The surface this nanobody covers is a patch of short helices and connecting loops on a helix-turn-helix transcriptional regulator from Neobacillus. It presents tyrosine rings, aliphatic and polar side chains, and exposed backbone.

Target sequence: MDYYSHLDFGKALKKLRKERNLSQEKLADLSGLDRSYISILERNLKLPSLYTILALATGLGIKASEFIMEMEKIQYLIE

Starting nanobody: EVQLVESGGGLVQPGGSLRLSCAASGSLFLIVSKAWYRQAPGKGRELVAGINIDGFINYADSVKGRFTISRDNAKNTLYLQMNSLRPEDTAVYYCAFRKLSLVRRVIPKYWGQGTLVTVSS

In silico complex, binder last:
């Protein structure tokens, strides 16, 4: 079974951020990251380390497990 | 606790080069984002170059192609190679480190004391 064939980290990050009415700048401040790096991640131009995922989840006010579940929902749109 | 000490500043002619160093004490060098900022007289601090925990490097437009940020993890040292220096690069240069946030609050940066760079004939 191919659980992660279409990973879209940037889409999940952007969706979670917008649902919480956070600007890229505010999320960066709450996560201890740069706004430009948030923009890069949302455009899928780089993949973050686990530590960066934990910091993003912290800034979003969610558990990292919830972040992963959102990525899996997007991934599991079975055709 | 993290302590940051900048060095390598000085007086240089336009077109010259300098290499700035930022020695870090403490055990956090690998798990922080790292950056160089500068502050010209009467101005606010501005980002010059940064490198984050994931290795993403960002430069201010005014220094792209002339400055190179790098690090030596074994020596806990951050570097800024400054080539083709111009009078407008004159400033006090600061290194800054910032931990990732693992609690939902803004984490302040750690700052060094600064090193002066003067570019003048």
């Amino acid at each position: 079974m191919d659980y992660y064939s279409h990973l879209d980290f940037g889409k999940a990050l952007k969706k979670l951020r917008k649902e919480r009415n956070l600007s890229q700048e505010k999320l960066a401040d709450l996560s201890g990251l740069d706004r430009s790096y948030i923009s890069i991640l949302e455009r899928n131009l780089k993949l973050p380390s686990l530590y960066t995922i934990l910091a993003l989840a912290t800034g979003l006010g969610i558990k990292a497990s919830e972040f992963i579940m959102e990525m899996e929902k997007i991934q599991y749109l079975i055709e | 606790e993290v302590q940051l000490v900048e060095s390598g500043g000085g007086l240089v002619q336009p077109g010259g080069s300098l290499r700035l160093s930022c020695a870090a004490s403490g055990s956090l060098f690998l798990i922080v984002s790292k950056a160089w900022y500068r502050q010209a007289p009467g101005k606010g601090r501005e980002l010059v170059a940064g490198i984050n925990i994931d290795g993403f490097i960002n430069y201010a437009d005014s220094v792209k192609g002339r400055f190179t940020i790098s690090r030596d993890n074994a020596k806990n040292t951050l570097y800024l190679q400054m080539n083709s220096l111009r009078p407008e690069d004159t400033a006090v240069y600061y290194c800054a480190f910032r931990k990732l946030s693992l609690v939902r609050r803004v984490i302040p940066k750690y700052w060094g004391q600064g090193t002066l760079v003067t570019v003048s004939s």

Every structure and outcome here reflects a prediction model's reading of the interface, with nothing measured in a lab. Each round mutates the template, the best design so far, and its mutations carry forward only if the variant outranks that template. Numbering is sequential along each chain and follows no antibody scheme.

Q: In round 1, how does p.Asp54Arg/p.Val106Ile, in CDR2 and CDR3, fare?

A: It ranks lower, and the model cannot place it reliably. Binder Asp54 hydrogen-bonds to target Tyr37, Ser49 and Thr52, while binder Val106 rests against target Asp29. A long, positive arginine probably fits poorly among those hydroxyls, but the two mutations' effects cannot be separated.

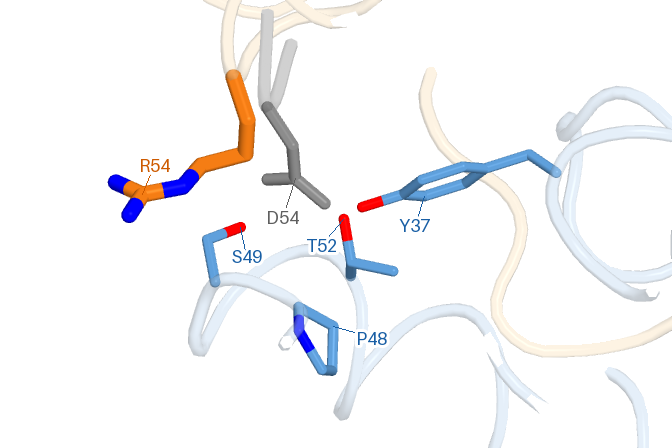
p.Asp54Arg is overlaid on the template's pose, with the old side chain gray, the new one orange, and target Tyr37, Pro48, Ser49 and Thr52 blue. Dashes in these pictures mark polar contacts in a single prediction; the text counts only contacts that most of the models share.

Q: What does p.Ser101Phe in CDR3 do in round 2?

A: It ranks about level, so the template stays. The serine's hydrogen bonds to the backbone of target Leu30 and Ser31 give way to phenylalanine packing against target Tyr51 and Leu54. The new hydrophobic contact may simply offset the lost bonds.

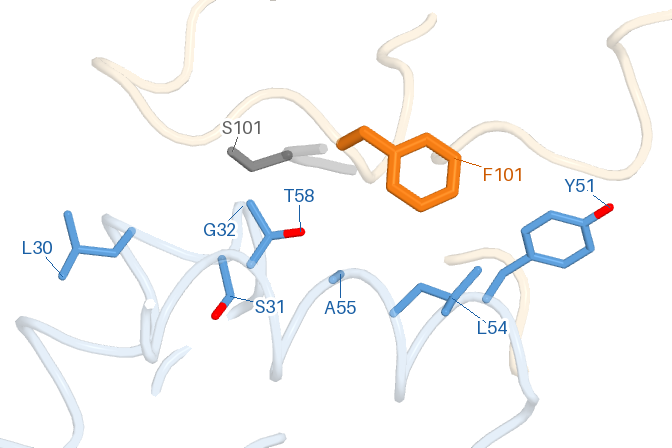
p.Ser101Phe is shown with target Leu30, Ser31, Tyr51 and Leu54.

Q: Round 3 makes p.Phe56Gly in CDR2. What follows?

A: The calculation disfavors it. The binder's ring lies against target Tyr37, Ile40 and Lys46, and without it no dependable pose emerges. Glycine likely leaves that patch uncovered and loosens the loop.

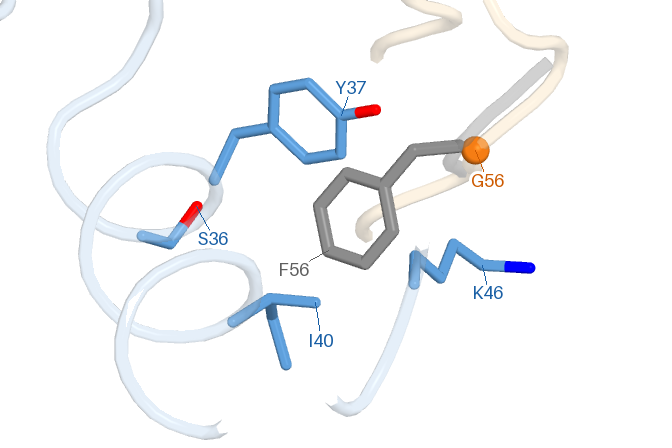
p.Phe56Gly is overlaid on the template's pose near target Tyr37, Ile40 and Lys46.

Q: How does p.Leu30Ile in CDR1 compare in round 4?

A: It ranks higher and becomes the template. The binder's leucine has no consistent partner, whereas isoleucine meets target Tyr51. The pose shifts, adding hydrogen bonds from binder Ser33, Asn58 and Arg98 while shedding some packing, so the gain may reflect this reseating as well as the side chain itself.

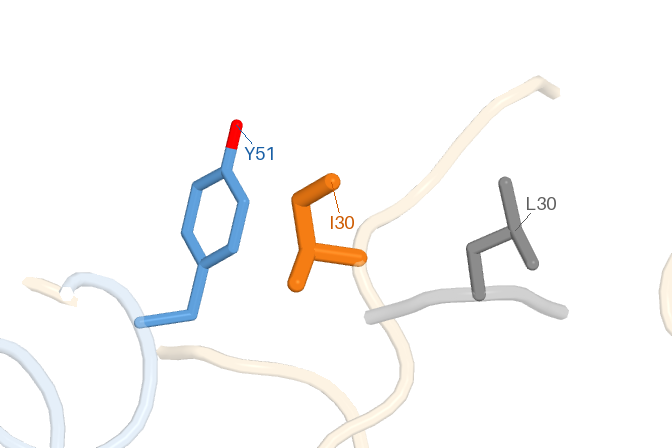
p.Leu30Ile appears beside target Tyr51, with the old binder overlaid on the new pose.

Q: What comes of p.Ile53Pro in CDR2 in round 5?

A: By the model, it is far less likely to bind. Binder Ile53 also leans on target Tyr51, and the variant has no reliable placement. Proline may sacrifice that packing and distort the backbone beside binder Asp54.

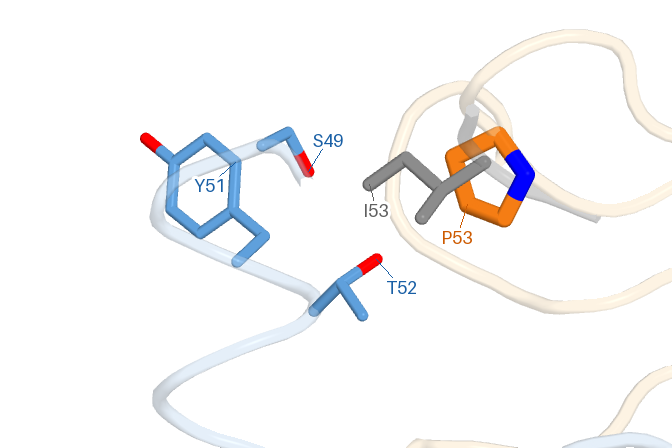
p.Ile53Pro is overlaid on the template's pose near target Ser49, Tyr51 and Thr52.

Q: Round 6 brings p.Phe56Arg/p.Arg98Lys, in CDR2 and CDR3. Where does it rank?

A: Far lower, with no trustworthy pose. In the template, binder Phe56 covers target Ser36, Tyr37 and Ile40, and binder Arg98 forms a salt bridge with target Asp29. Either a charge on that largely nonpolar patch or lysine's shorter reach could be responsible.

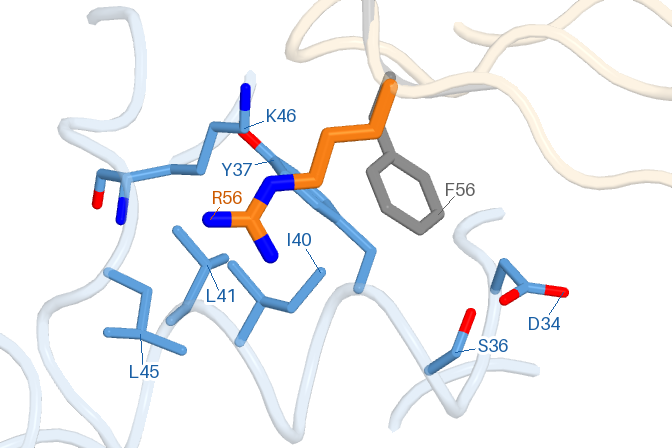
p.Phe56Arg is overlaid on the template's pose near target Ser36, Tyr37 and Ile40.

Q: What is the effect of p.Asp54Gln in CDR2 in round 7?

A: It is expected to hurt greatly, and its placement is uncertain. Glutamine can hydrogen-bond, but it is longer and neutral. The cluster of target Tyr37, Ser49 and Thr52 seems to need aspartate's length, its charge, or both.

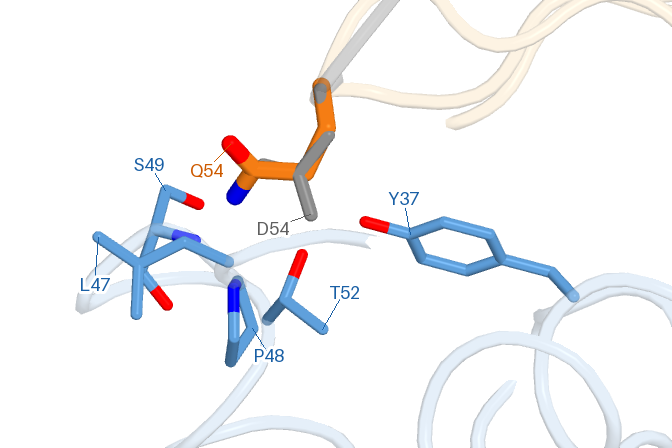
p.Asp54Gln is overlaid on the template's pose near target Tyr37, Ser49 and Thr52.

Q: How does round 8 go, with p.Ile30Asp in CDR1?

A: The variant is strongly disfavored, and the model settles on no pose. A carboxylate replaces the hydrocarbon lying against target Tyr51, and stripping water from that charge is probably costly.

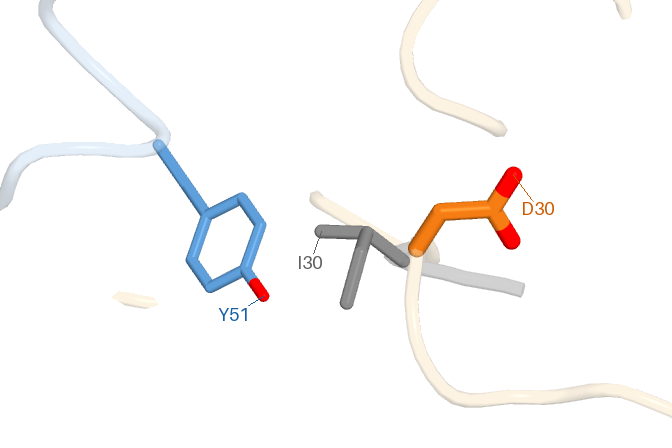
p.Ile30Asp is shown beside target Tyr51.

Q: Round 9 makes p.Ser33Tyr in CDR1. What follows?

A: It ranks far higher and is the new template. Serine's hydrogen bond to the backbone of target Gly32 is exchanged for tyrosine packing against target Asp34. Binder Arg104 gains contact with target Leu30 and Gly59, and binder Val106 with target Asp29, although binder Asn58 and Arg98 lose hydrogen bonds. The large ring plausibly fills space and helps seat CDR3.

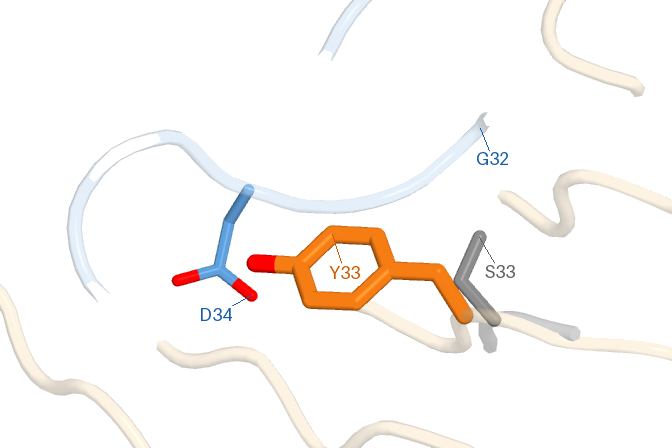
p.Ser33Tyr is shown with target Gly32 and Asp34.

Q: What does p.Val106Asp in CDR3 do in round 10?

A: It is expected to hurt. Valine touches target Asp29, but aspartate finds no lasting partner, and binder Arg104 slips off target Gly61. Repulsion between the two carboxylates is a reasonable explanation.

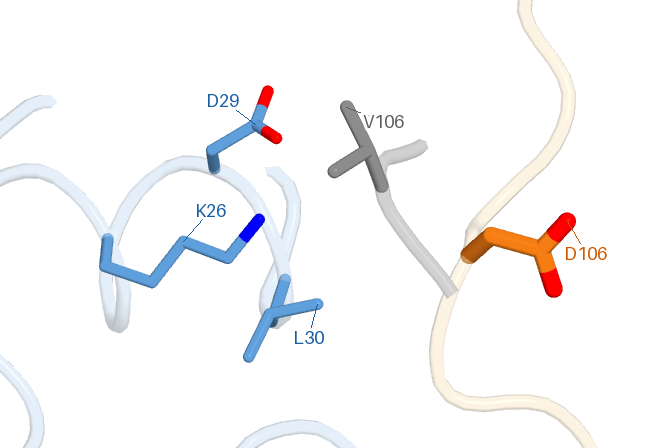
p.Val106Asp is shown with target Lys26, Asp29 and Leu30.

Q: In round 11, how does p.Ile30Leu/p.Arg104Tyr, in CDR1 and CDR3, fare?

A: The ranking is essentially unchanged, and neither mutation is kept. Leucine now reaches target Tyr51 as isoleucine does. The new tyrosine abandons arginine's contacts with target Leu30 and Gly59 through Gly61, while binder Tyr33 and Asn58 gain hydrogen bonds to target Asp34. These changes may cancel out.

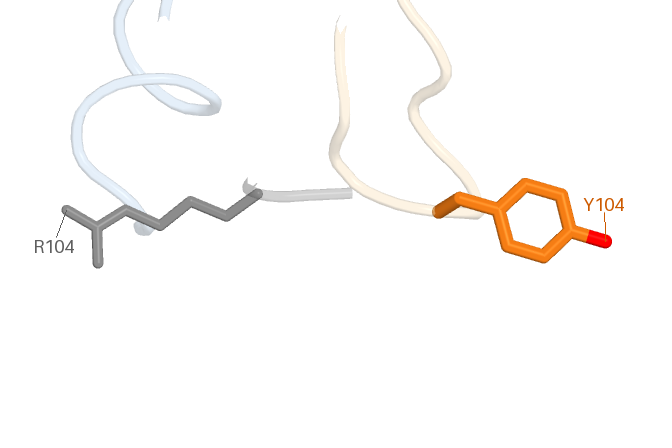
p.Arg104Tyr appears with the old binder overlaid on the new pose and no target residue near enough to draw.

Q: Round 12 brings p.Ile53Leu/p.Ile107Asn, in CDR2 and CDR3. What is the result?

A: It ranks far lower. Leucine preserves the contact with target Tyr51. Binder Ile107 pairs backbone to backbone with target Asp29 and lies along target Leu30 through Gly32, whereas asparagine pairs with target Leu30 and bonds to the backbone of target Ser31 and Ala55. Binder Arg98 loses its salt bridge. A displaced CDR3 may outweigh the new hydrogen bonds, though neither mutation is tested alone.

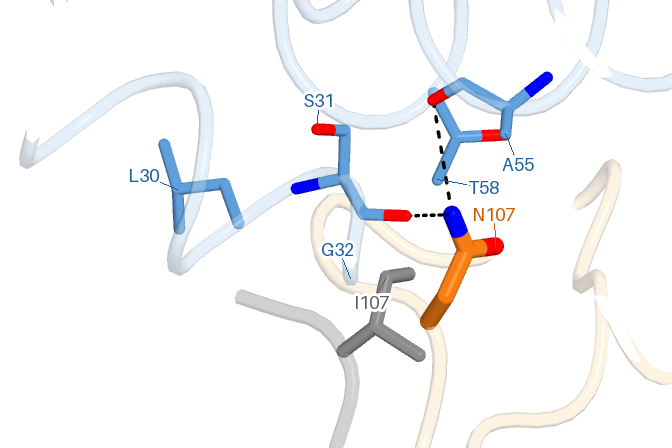
p.Ile107Asn appears near target Leu30, Ser31, Ala55 and Thr58, with the old binder overlaid on the new pose.

Q: Round 13 applies p.Phe56Gly in CDR2 to the current template. How does it compare?

A: The model finds it much less likely to bind and gives no firm pose. The gains in CDR1 apparently cannot replace the ring's cover of target Ser36, Tyr37 and Ile40.

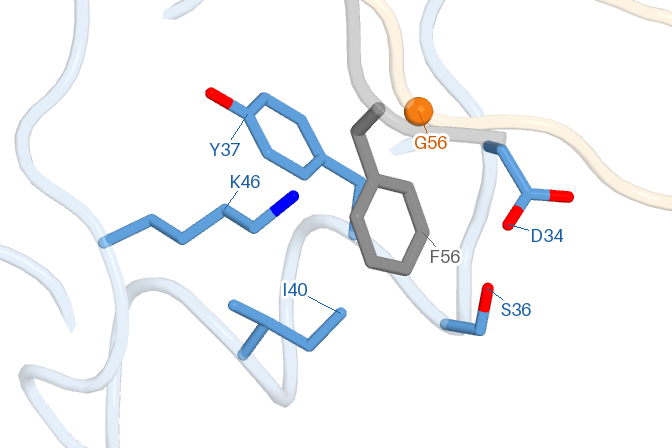
p.Phe56Gly is shown with target Ser36, Tyr37 and Ile40.

Q: What comes of p.Val103Met in CDR3 in round 14?

A: It ranks lower. Valine only grazes target Thr58 and methionine holds no contact, so local packing explains little. The cost may be indirect: binder Arg98 loses its salt bridge and binder Ser101 its bond to target Thr58, although other hydrogen bonds form.

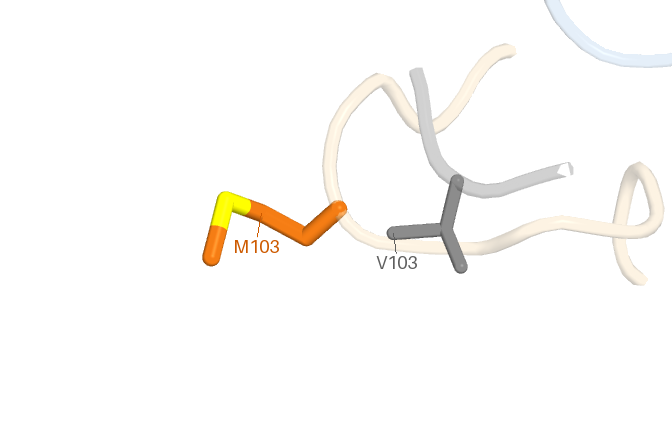
p.Val103Met appears with the old binder overlaid on the new pose and no target residue near enough to draw.

Q: Where does p.Asp54Glu/p.Val103Gly, in CDR2 and CDR3, land in round 15?

A: The calculation heavily disfavors it and yields no convincing pose. Glutamate keeps the charge, but its extra methylene may overshoot target Tyr37, Ser49 and Thr52. Glycine removes little contact, yet could contribute by making CDR3 more flexible.

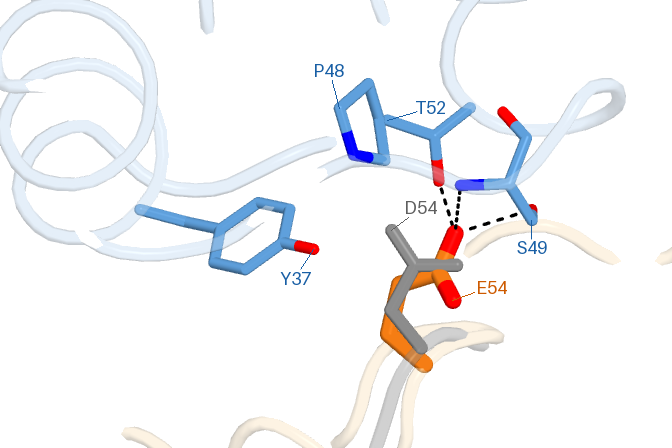
p.Asp54Glu is shown with target Tyr37, Ser49 and Thr52.

Q: How does round 16 go, with p.Asp54Ala in CDR2?

A: It ranks far lower and cannot be placed with confidence. Alanine adds no bulk, and its side chain cannot hydrogen-bond, which suggests that the polar network with target Tyr37, Ser49 and Thr52 itself matters.

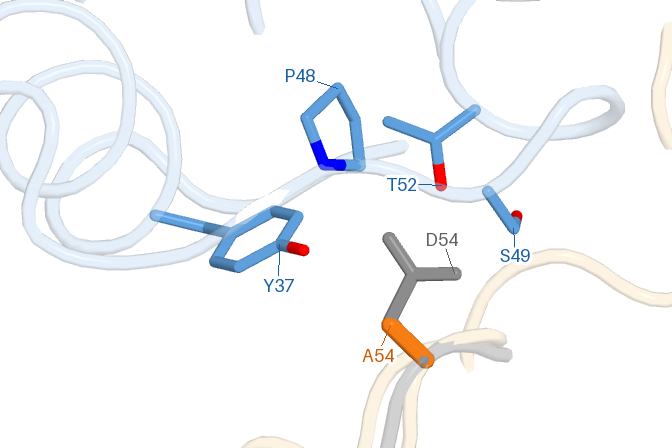
p.Asp54Ala is overlaid on the template's pose near target Tyr37, Ser49 and Thr52.

Q: What does p.Leu102Ala/p.Arg105Gln in CDR3 do in round 17?

A: The pair is expected to help and joins the template. Before and after, binder residue 102 only brushes target Thr58, and binder residue 105 only skims target Asp29 and Leu30. The loop sheds hydrophobic bulk and a positive charge, but the contacts do not explain the gain, and neither mutation can be credited alone.

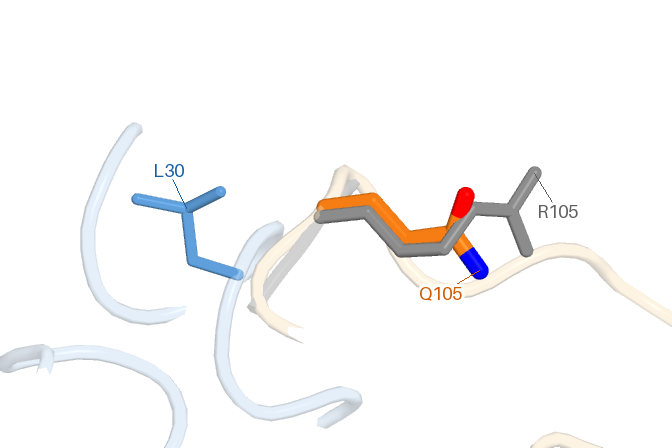
p.Arg105Gln is shown beside target Leu30.

The best design overall carries p.Leu30Ile/p.Ser33Tyr/p.Leu102Ala/p.Arg105Gln. It ranks far higher than the start, and its interface is confidently predicted.

Final nanobody: EVQLVESGGGLVQPGGSLRLSCAASGSLFIIVYKAWYRQAPGKGRELVAGINIDGFINYADSVKGRFTISRDNAKNTLYLQMNSLRPEDTAVYYCAFRKLSAVRQVIPKYWGQGTLVTVSS

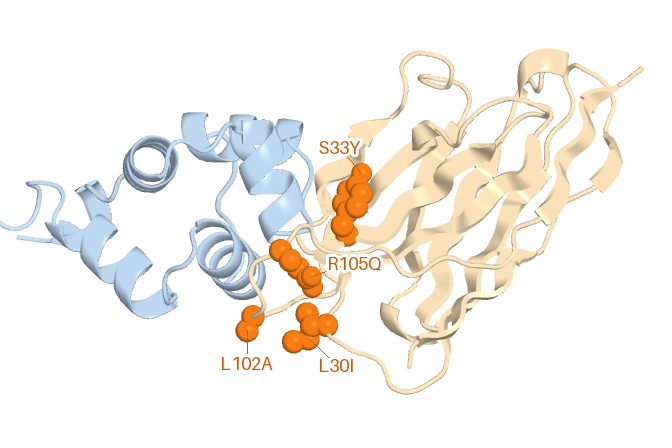
The whole final complex shows the target in pale blue, the binder in pale orange, and side chains that differ from the start as orange spheres.

The predictions favor a binder with a short carboxylate, Asp54, among target Tyr37, Ser49 and Thr52, and an aromatic Phe56 over target Tyr37 and Ile40. They also favor aliphatic side chains at binder positions 30 and 53 against target Tyr51, and a tyrosine at binder position 33 against target Asp34. In the preferred CDR3, target Asp29 is met by the binder's Arg98 salt bridge, nonpolar Val106 and the backbone of Ile107, while binder positions 101 and 104 appear more tolerant.

In the binder, the calculations argue against replacing Asp54, removing the ring at 56, putting proline at 53 or methionine at 103, and placing aspartate at 30 or 106.